User: What is the target, and where does the nanobody sit on it?

Target: MRITKTFSIKGDAEKVFDYLVEYFTFKLEFPYRIRRVIPYDIENIFIPKTIIFERGSGMASFTGARIEKCKTTLRVTLVLKPEGEVLVTCDYDVKTYGTSLASDIAILKKEAEDMVKYIVESGV

Starting nanobody: EVQLVESGGGQVETGGSLRLSCQASGSLSSYRAMAWFRQRPGKEREFVATIFIRFGLTTYGSSVKGRFTISRDNAKSTVYLQMNSLKPEDTAVYYCYADYYGDGSWGQGTQVTVSS

Predicted structure:
């Protein structure tokens, strides 16, 4: 199952990065761990361009557990735009067997939307 | 004002190792990130490594990845750069940098010289 959502957030890009990491690693019932940060060598060394999060297990994916427990790779990409705009793209790759349910897709889309709410409410 | 003091520079032969230290004023938890930069002769200052203090994440410049390691000791308010498999091209002044949401401070630099 693959889901991509892109959001525009106005605010300090370093704060946007820090709050999104906090959201995915501390604020969820089923938190992610950070697998990899793609280095950013020139333009914004203190704002990584891509963060790869992981959660869940292949066993939960195989047994058809709740979608949040399934093996997931979440790629988050930040693009800095003029005038303090940050484009945040969340690319979900969720290991599932069989048909993707609309309810499962909605859960992941809401998770990404709630990330934006968390960032904005934290005061970027 | 943030005060950063680098040490551990010196002369070493190709293939050797050095460990640089950067002692910061106050607690490391007061900073968002600490970084190492270097300026090679006749070149612009370039990125070497970053550590994000809260999350413990590290990133490296492509020319040093696999050879250099950034680390910290919170109790000593110190960030380190372990440099292994040194090459003549690593000859530079190495600078410590502390970041707090775009408000940053530089150390004075320490010279590293790698001889053939």
């Amino acid at each position: 199952m693959r889901i991509t959502k892109t959001f525009s957030i106005k605010g300090d890009a370093e704060k946007v990065f820090d709050y999104l990491v906090e959201y995915f690693t501390f604020k969820l019932e089923f938190p992610y761990r950070i697998r990899r940060v793609i280095p950013y060598d020139i333009e914004n060394i203190f704002i990584p361009k891509t963060i790869i999060f992981e959660r869940g297990s292949g066993m939960a994916s195989f047994t058809g557990a709740r979608i949040e427990k399934c093996k997931t790779t979440l790629r988050v990409t930040l693009v800095l735009k003029p005038e303090g705009e940050v484009l945040v793209t969340c690319d979900y790759d969720v290991k599932t067997y069989g048909t993707s349910l609309a309810s499962d897709i909605a859960i992941l889309k809401k998770e990404a939307e709630d990330m934006v709410k968390y960032i904005v409410e934290s005061g970027v | 004002e943030v005060q950063l003091v680098e040490s551990g520079g010196g002369q070493v032969e190709t293939g050797g190792s050095l460990r640089l230290s950067c002692q910061a004023s106050g607690s490391l938890s007061s900073y968002r990130a600490m970084a190492w930069f270097r300026q090679r002769p006749g070149k612009e200052r370039e990125f070497v490594a970053t550590i994000f203090i809260r999350f413990g994440l590290t990133t490296y410049g492509s020319s040093v990845k696999g050879r250099f390691t950034i680390s910290r000791d919170n109790a000593k308010s110190t960030v380190y750069l372990q440099m292994n498999s040194l090459k003549p091209e690593d000859t530079a002044v190495y600078y410590c940098y502390a970041d707090y949401y775009g408000d940053g401070s530089w150390g004075q630099g320490t010279q590293v010289t790698v001889s053939s």

Expert: The target is a DUF302 domain-containing protein from a Thermoprotei archaeon. The site combines a helix carrying acidic E14, D18 and E22 and hydrophobic F17 and V21, strand residues I34 and V37, and a loop spanning P39 to P48. Numbering is sequential along each chain, not by an antibody scheme. All structures and outcomes here are computational predictions, with no assay behind them.

User: What do T59W and D99S do to the starting nanobody?

Expert: Computed binding goes up, making this mutant the working design. In CDR2, threonine 59 meets only target P39; tryptophan also covers V37, I45 and F46 and hydrogen-bonds to the I45 backbone. In CDR3, serine removes a negative charge near target E14. Either mutation could account for the gain.

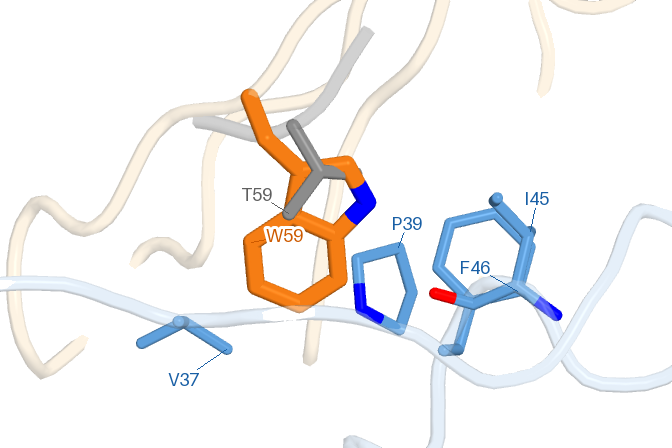
T59W beside target V37, P39, I45 and F46, with the old side chain gray, the new one orange and target residues blue. Dashes in these pictures mark polar contacts in a single prediction; the description keeps to bonds found in a majority of the models.

User: What about R32S with W59Y?

Expert: The modelled interface deteriorates sharply, and no reliable pose emerges. Serine cannot reproduce the salt bridges from CDR1's R32 to target E14 and D18, and tyrosine offers the loop less surface than tryptophan. Both losses may matter.

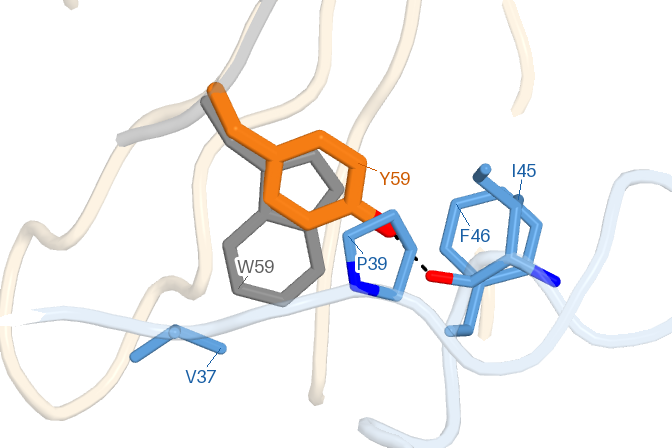
W59Y with target V37, P39, I45 and F46.

User: And R32G with Y101I?

Expert: Computed binding goes down steeply, leaving the pose uncertain. Glycine gives up the salt bridges, while isoleucine lacks the hydroxyl that CDR3's Y101 offers target D18. The acidic helix probably loses two partners at once.

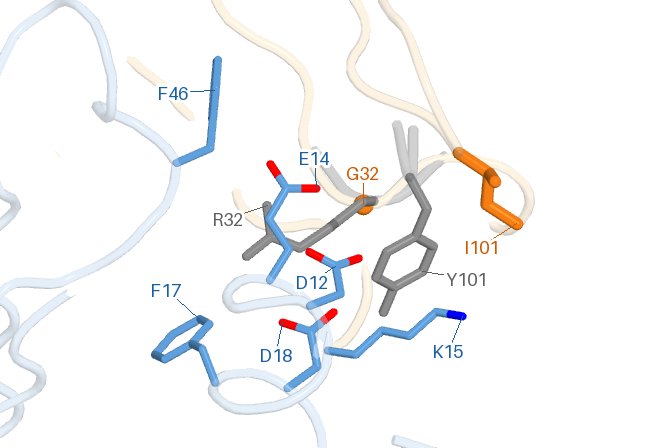
R32G and Y101I laid onto the earlier pose, near target E14, K15, D18 and F46.

User: How does A33W with W59F fare?

Expert: The pair is predicted to impair binding severely, with no dependable placement. Binder A33 lies against target F46, where tryptophan may be too bulky. Phenylalanine at 59 also lacks the ring NH that can donate a hydrogen bond to the target backbone.

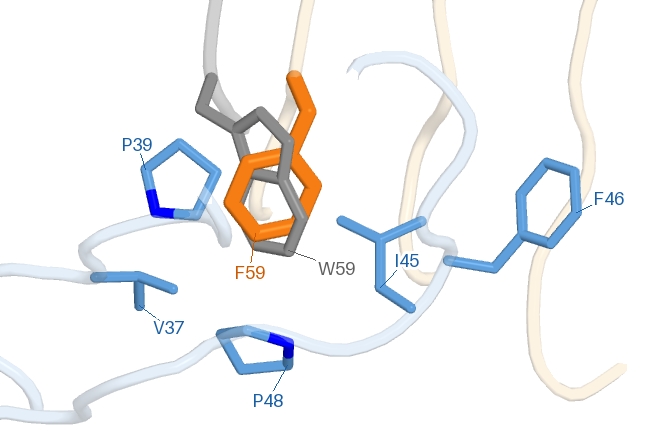
W59F with target V37, P39, I45, F46 and P48.

User: What happens with A35L and T50V?

Expert: Computed binding is essentially unchanged, so neither is kept. Leucine in CDR1 reaches target I45 as well as F46, and valine in CDR2 only grazes I45. Binder A33 and F37 lose touch with F46, so packing seems merely redistributed.

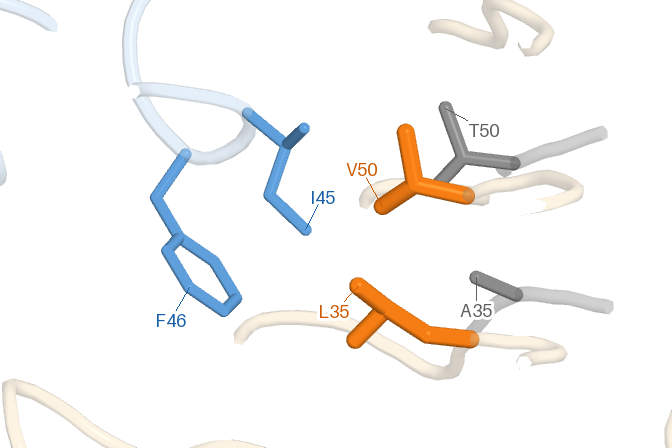
A35L and T50V beside target I45 and F46.

User: And F52I with L57I, both in CDR2?

Expert: The modelled interface improves greatly, and both mutations join the working design. Isoleucine 52 withdraws from target F17 and only brushes F46. Isoleucine 57 keeps leucine's contacts with target I34 and V37 and adds F17 and V21. Trimming the ring may let its neighbour settle into this hydrophobic patch, though neither change is tested alone.

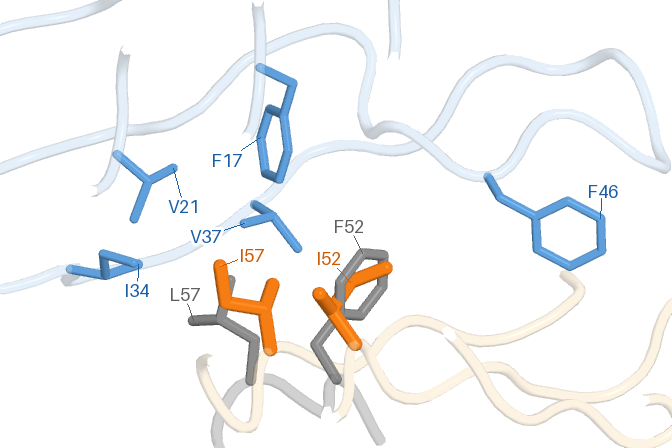
F52I and L57I among target F17, V21, I34, V37 and F46.

User: What do W59T and G104K do?

Expert: Computed binding goes down markedly. Threonine retains target V37 and P39 but gives up tryptophan's contacts with F46, I47 and P48. Position 104 makes no lasting contact either way, so lost loop coverage is the likelier cause.

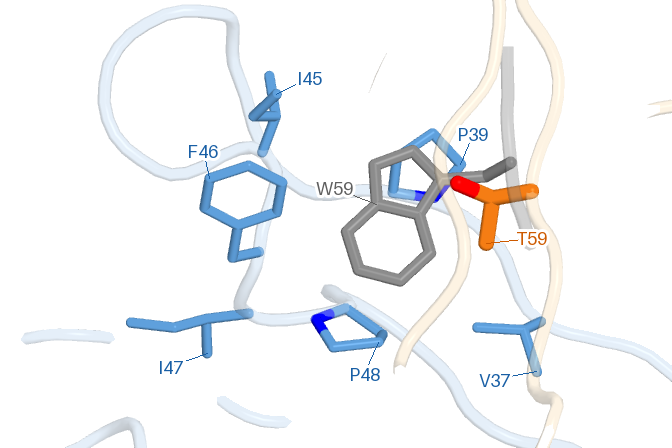
W59T against target V37, P39 and I45 to P48.

User: How about R32N with R54N?

Expert: This mutant is predicted to impair binding greatly, and its pose is unresolved. Binder R32 pairs with target E14 and D18, and R54 in CDR2 with E22. Short, neutral asparagines form no salt bridges, which probably leaves the helix unanchored.

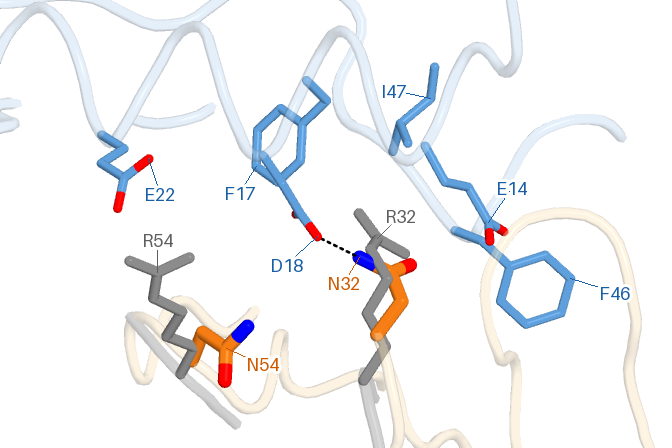
R32N and R54N near target E14, D18, E22 and F46.

User: And A33L with T58I?

Expert: Computed binding goes up substantially, and the working design takes both. Leucine rests against target F46, which alanine now only skims, while position 58 just grazes V37 before and after. Binder T50 and W59 gain hydrogen bonds to the backbones of target I45 and N44, respectively. Leucine's snugger fit is a plausible cause, but I58 may contribute.

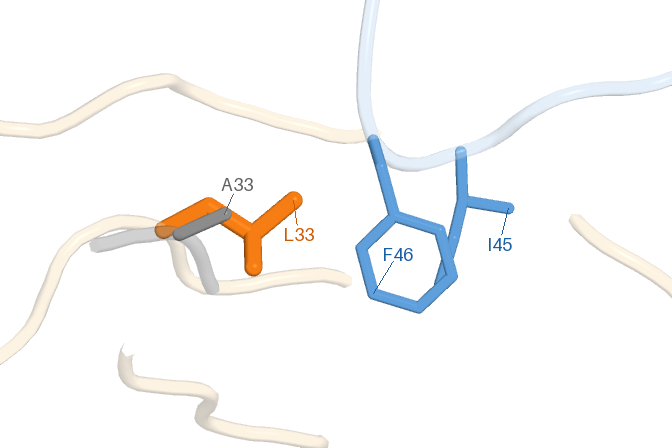
A33L beside target I45 and F46.

User: What about R32L with S99A?

Expert: The modelled interface deteriorates badly, with no trustworthy pose. Binder S99 has only marginal contact with target F46. The likelier problem is leucine, which loses arginine's salt bridges and cannot hydrogen-bond through its side chain to the F46 backbone.

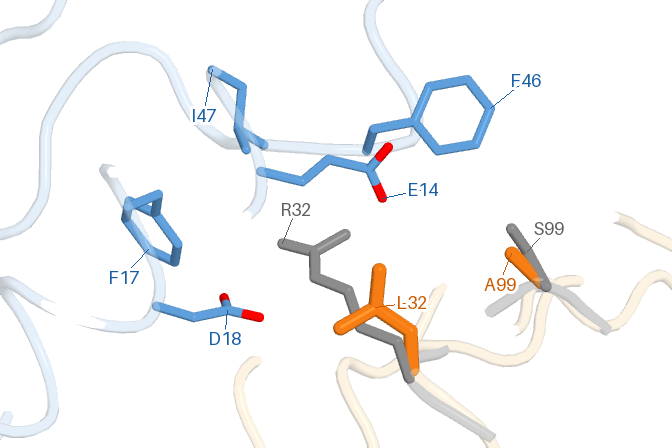
R32L and S99A laid onto the earlier pose, near target E14, D18 and F46.

User: How do I58K and W59A fare?

Expert: They are predicted to impair binding heavily. Alanine keeps only target P39 from tryptophan's broad footprint, and the hydrogen bonds to the N44 and I45 backbones vanish. Lysine loses just a glancing contact with target V37, so the missing ring probably matters more.

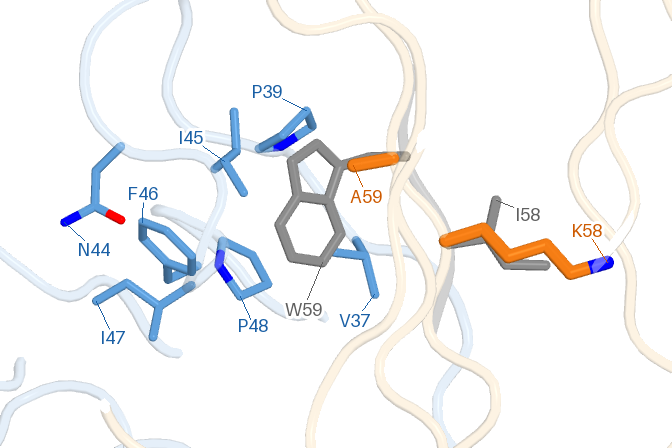
I58K and W59A with target V37, P39 and N44 to P48.

User: And F55I with Y97F?

Expert: Computed binding goes down a long way. In CDR2, isoleucine retains target D18 and V21 but misses E22 and F26, which phenylalanine reaches. In CDR3, F97 adds contact with target F46, yet binder T50 loses its hydrogen bond. Either the lost ring or the lost hydroxyl could be responsible.

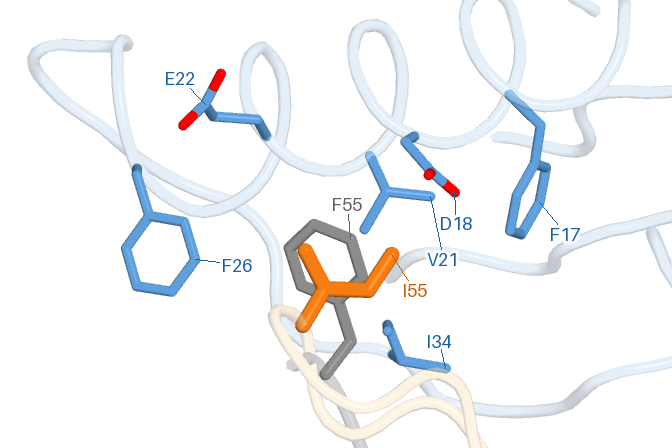
F55I beside target D18, V21, E22 and F26.

User: What happens with I52N and I57N?

Expert: The modelled interface deteriorates drastically, and the placement becomes unreliable. Between them, the isoleucines cover target F17, V21, I34 and V37. Polar amides are probably costly to bury against such a greasy surface.

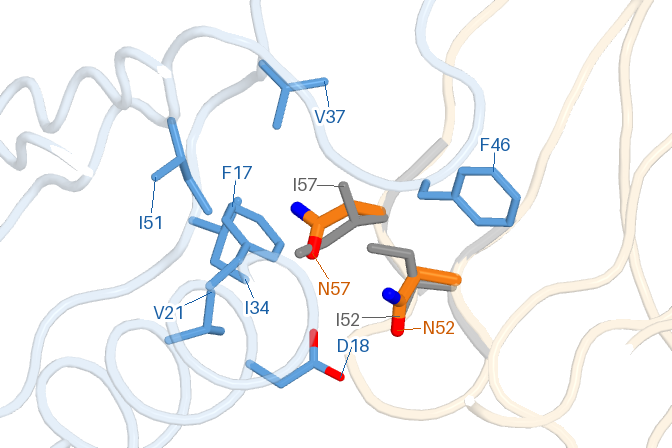
I52N and I57N laid onto the earlier pose, near target F17, V21, I34 and V37.

User: What about I57L with W59T?

Expert: Computed binding goes down sharply. Leucine loses target V21, and threonine holds only P39. Both mutations restore starting residues, apparently thinning the packing on helix and loop together.

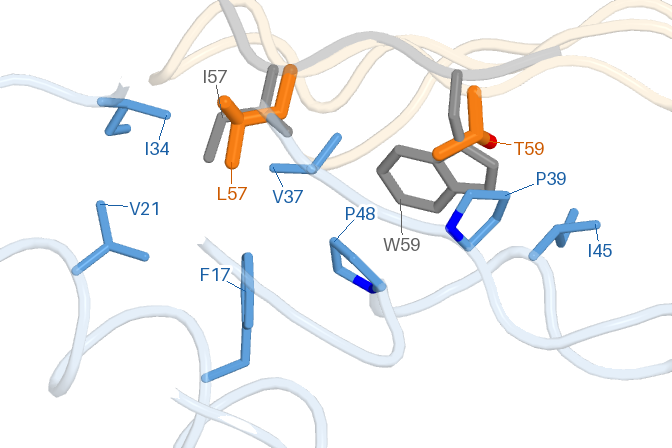
I57L and W59T with target F17, V21, I34, V37, P39 and I45.

User: And T50W with R54N?

Expert: The combination is predicted to impair binding considerably. Tryptophan touches target F46 and P48 but forfeits threonine's hydrogen bond, and framework residues F37 and F47 lose target I45, suggesting crowding. Asparagine also drops the salt bridge to target E22.

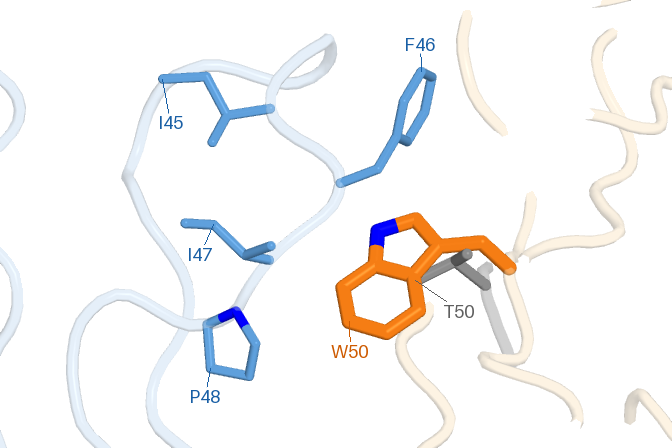
T50W beside target I45, F46, I47 and P48.

User: What do Y31L and W59T do?

Expert: The modelled interface deteriorates greatly. CDR1 position 31 has no stable target contact with either side chain, whereas threonine again shrinks the footprint of 59 to target P39. Three different pairings with W59T fare similarly, pointing to tryptophan's loss as the shared cause.

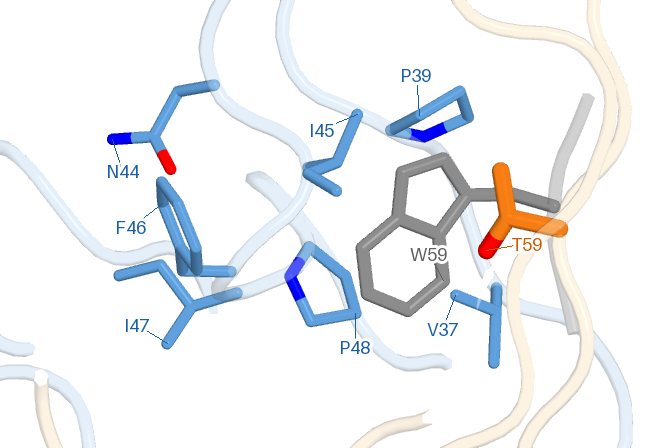
W59T with target V37, P39 and N44 to P48.

User: How about L33G with I52V?

Expert: Computed binding goes down steeply. Glycine abandons target F46, and the shorter valine only skims F17, where isoleucine now sits firmly. Both probably leave gaps beside the target's aromatic rings.

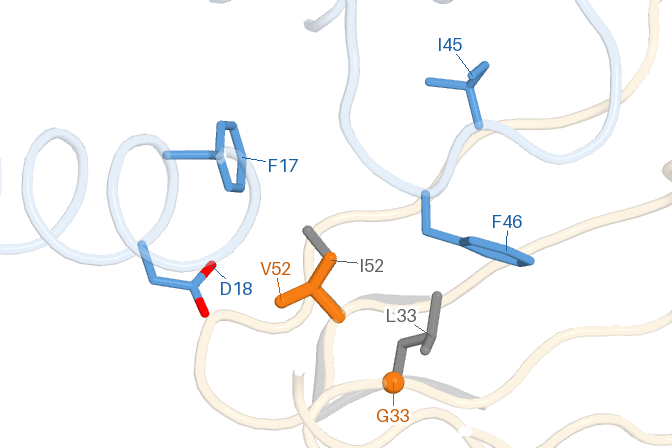
L33G and I52V near target F17, D18, I45 and F46.

User: And R32L with Y101F?

Expert: These are predicted to impair binding strongly. The pose shifts, with leucine against target D18 and V21 and phenylalanine against E22. The salt bridges and tyrosine's hydrogen bond to D18 are gone, suggesting that these polar links help position the nanobody.

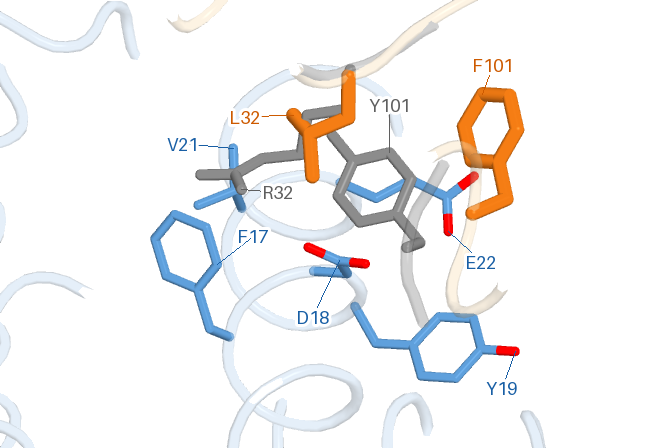
R32L and Y101F near target D18, V21 and E22, with the old binder laid onto the new pose.

User: Which design is best overall?

Expert: The working design carrying A33L, F52I, L57I, T58I, T59W and D99S. Its modelled interface is confident, and its computed binding is far above that of the start.

Final nanobody: EVQLVESGGGQVETGGSLRLSCQASGSLSSYRLMAWFRQRPGKEREFVATIIIRFGIIWYGSSVKGRFTISRDNAKSTVYLQMNSLKPEDTAVYYCYASYYGDGSWGQGTQVTVSS

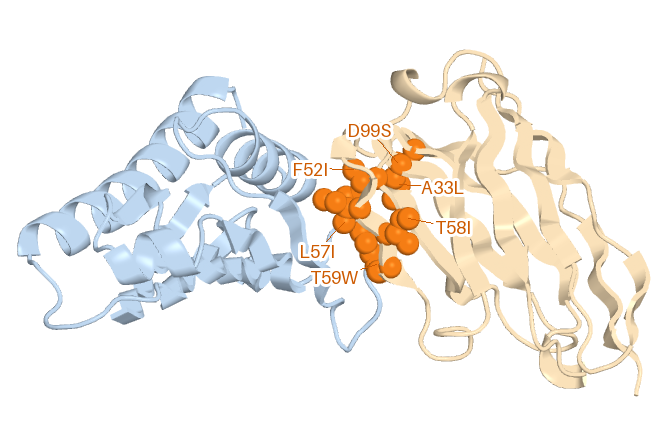
The final complex, target pale blue and binder pale orange, with side chains that differ from the start as orange spheres.

User: What does this target want from a binder?

Expert: Since mutations come in pairs, individual roles are inferred. On the acidic helix, the predictions favor arginine at 32 for target E14 and D18, arginine at 54 for E22, and tyrosine at 101 for D18. For the hydrophobic patch, they favor isoleucines at 52 and 57 against target F17, V21, I34 and V37, with phenylalanine at 55 reaching F26. On the loop, they favor tryptophan at 59, leucine at 33 against target F46, and a small threonine at 50 bonding to the I45 backbone.

They argue against neutralizing the arginines, shrinking 59, putting polar residues at 52 and 57, or placing tryptophan at 33 or 50. An acidic residue at 99, close to target E14, is probably also best avoided.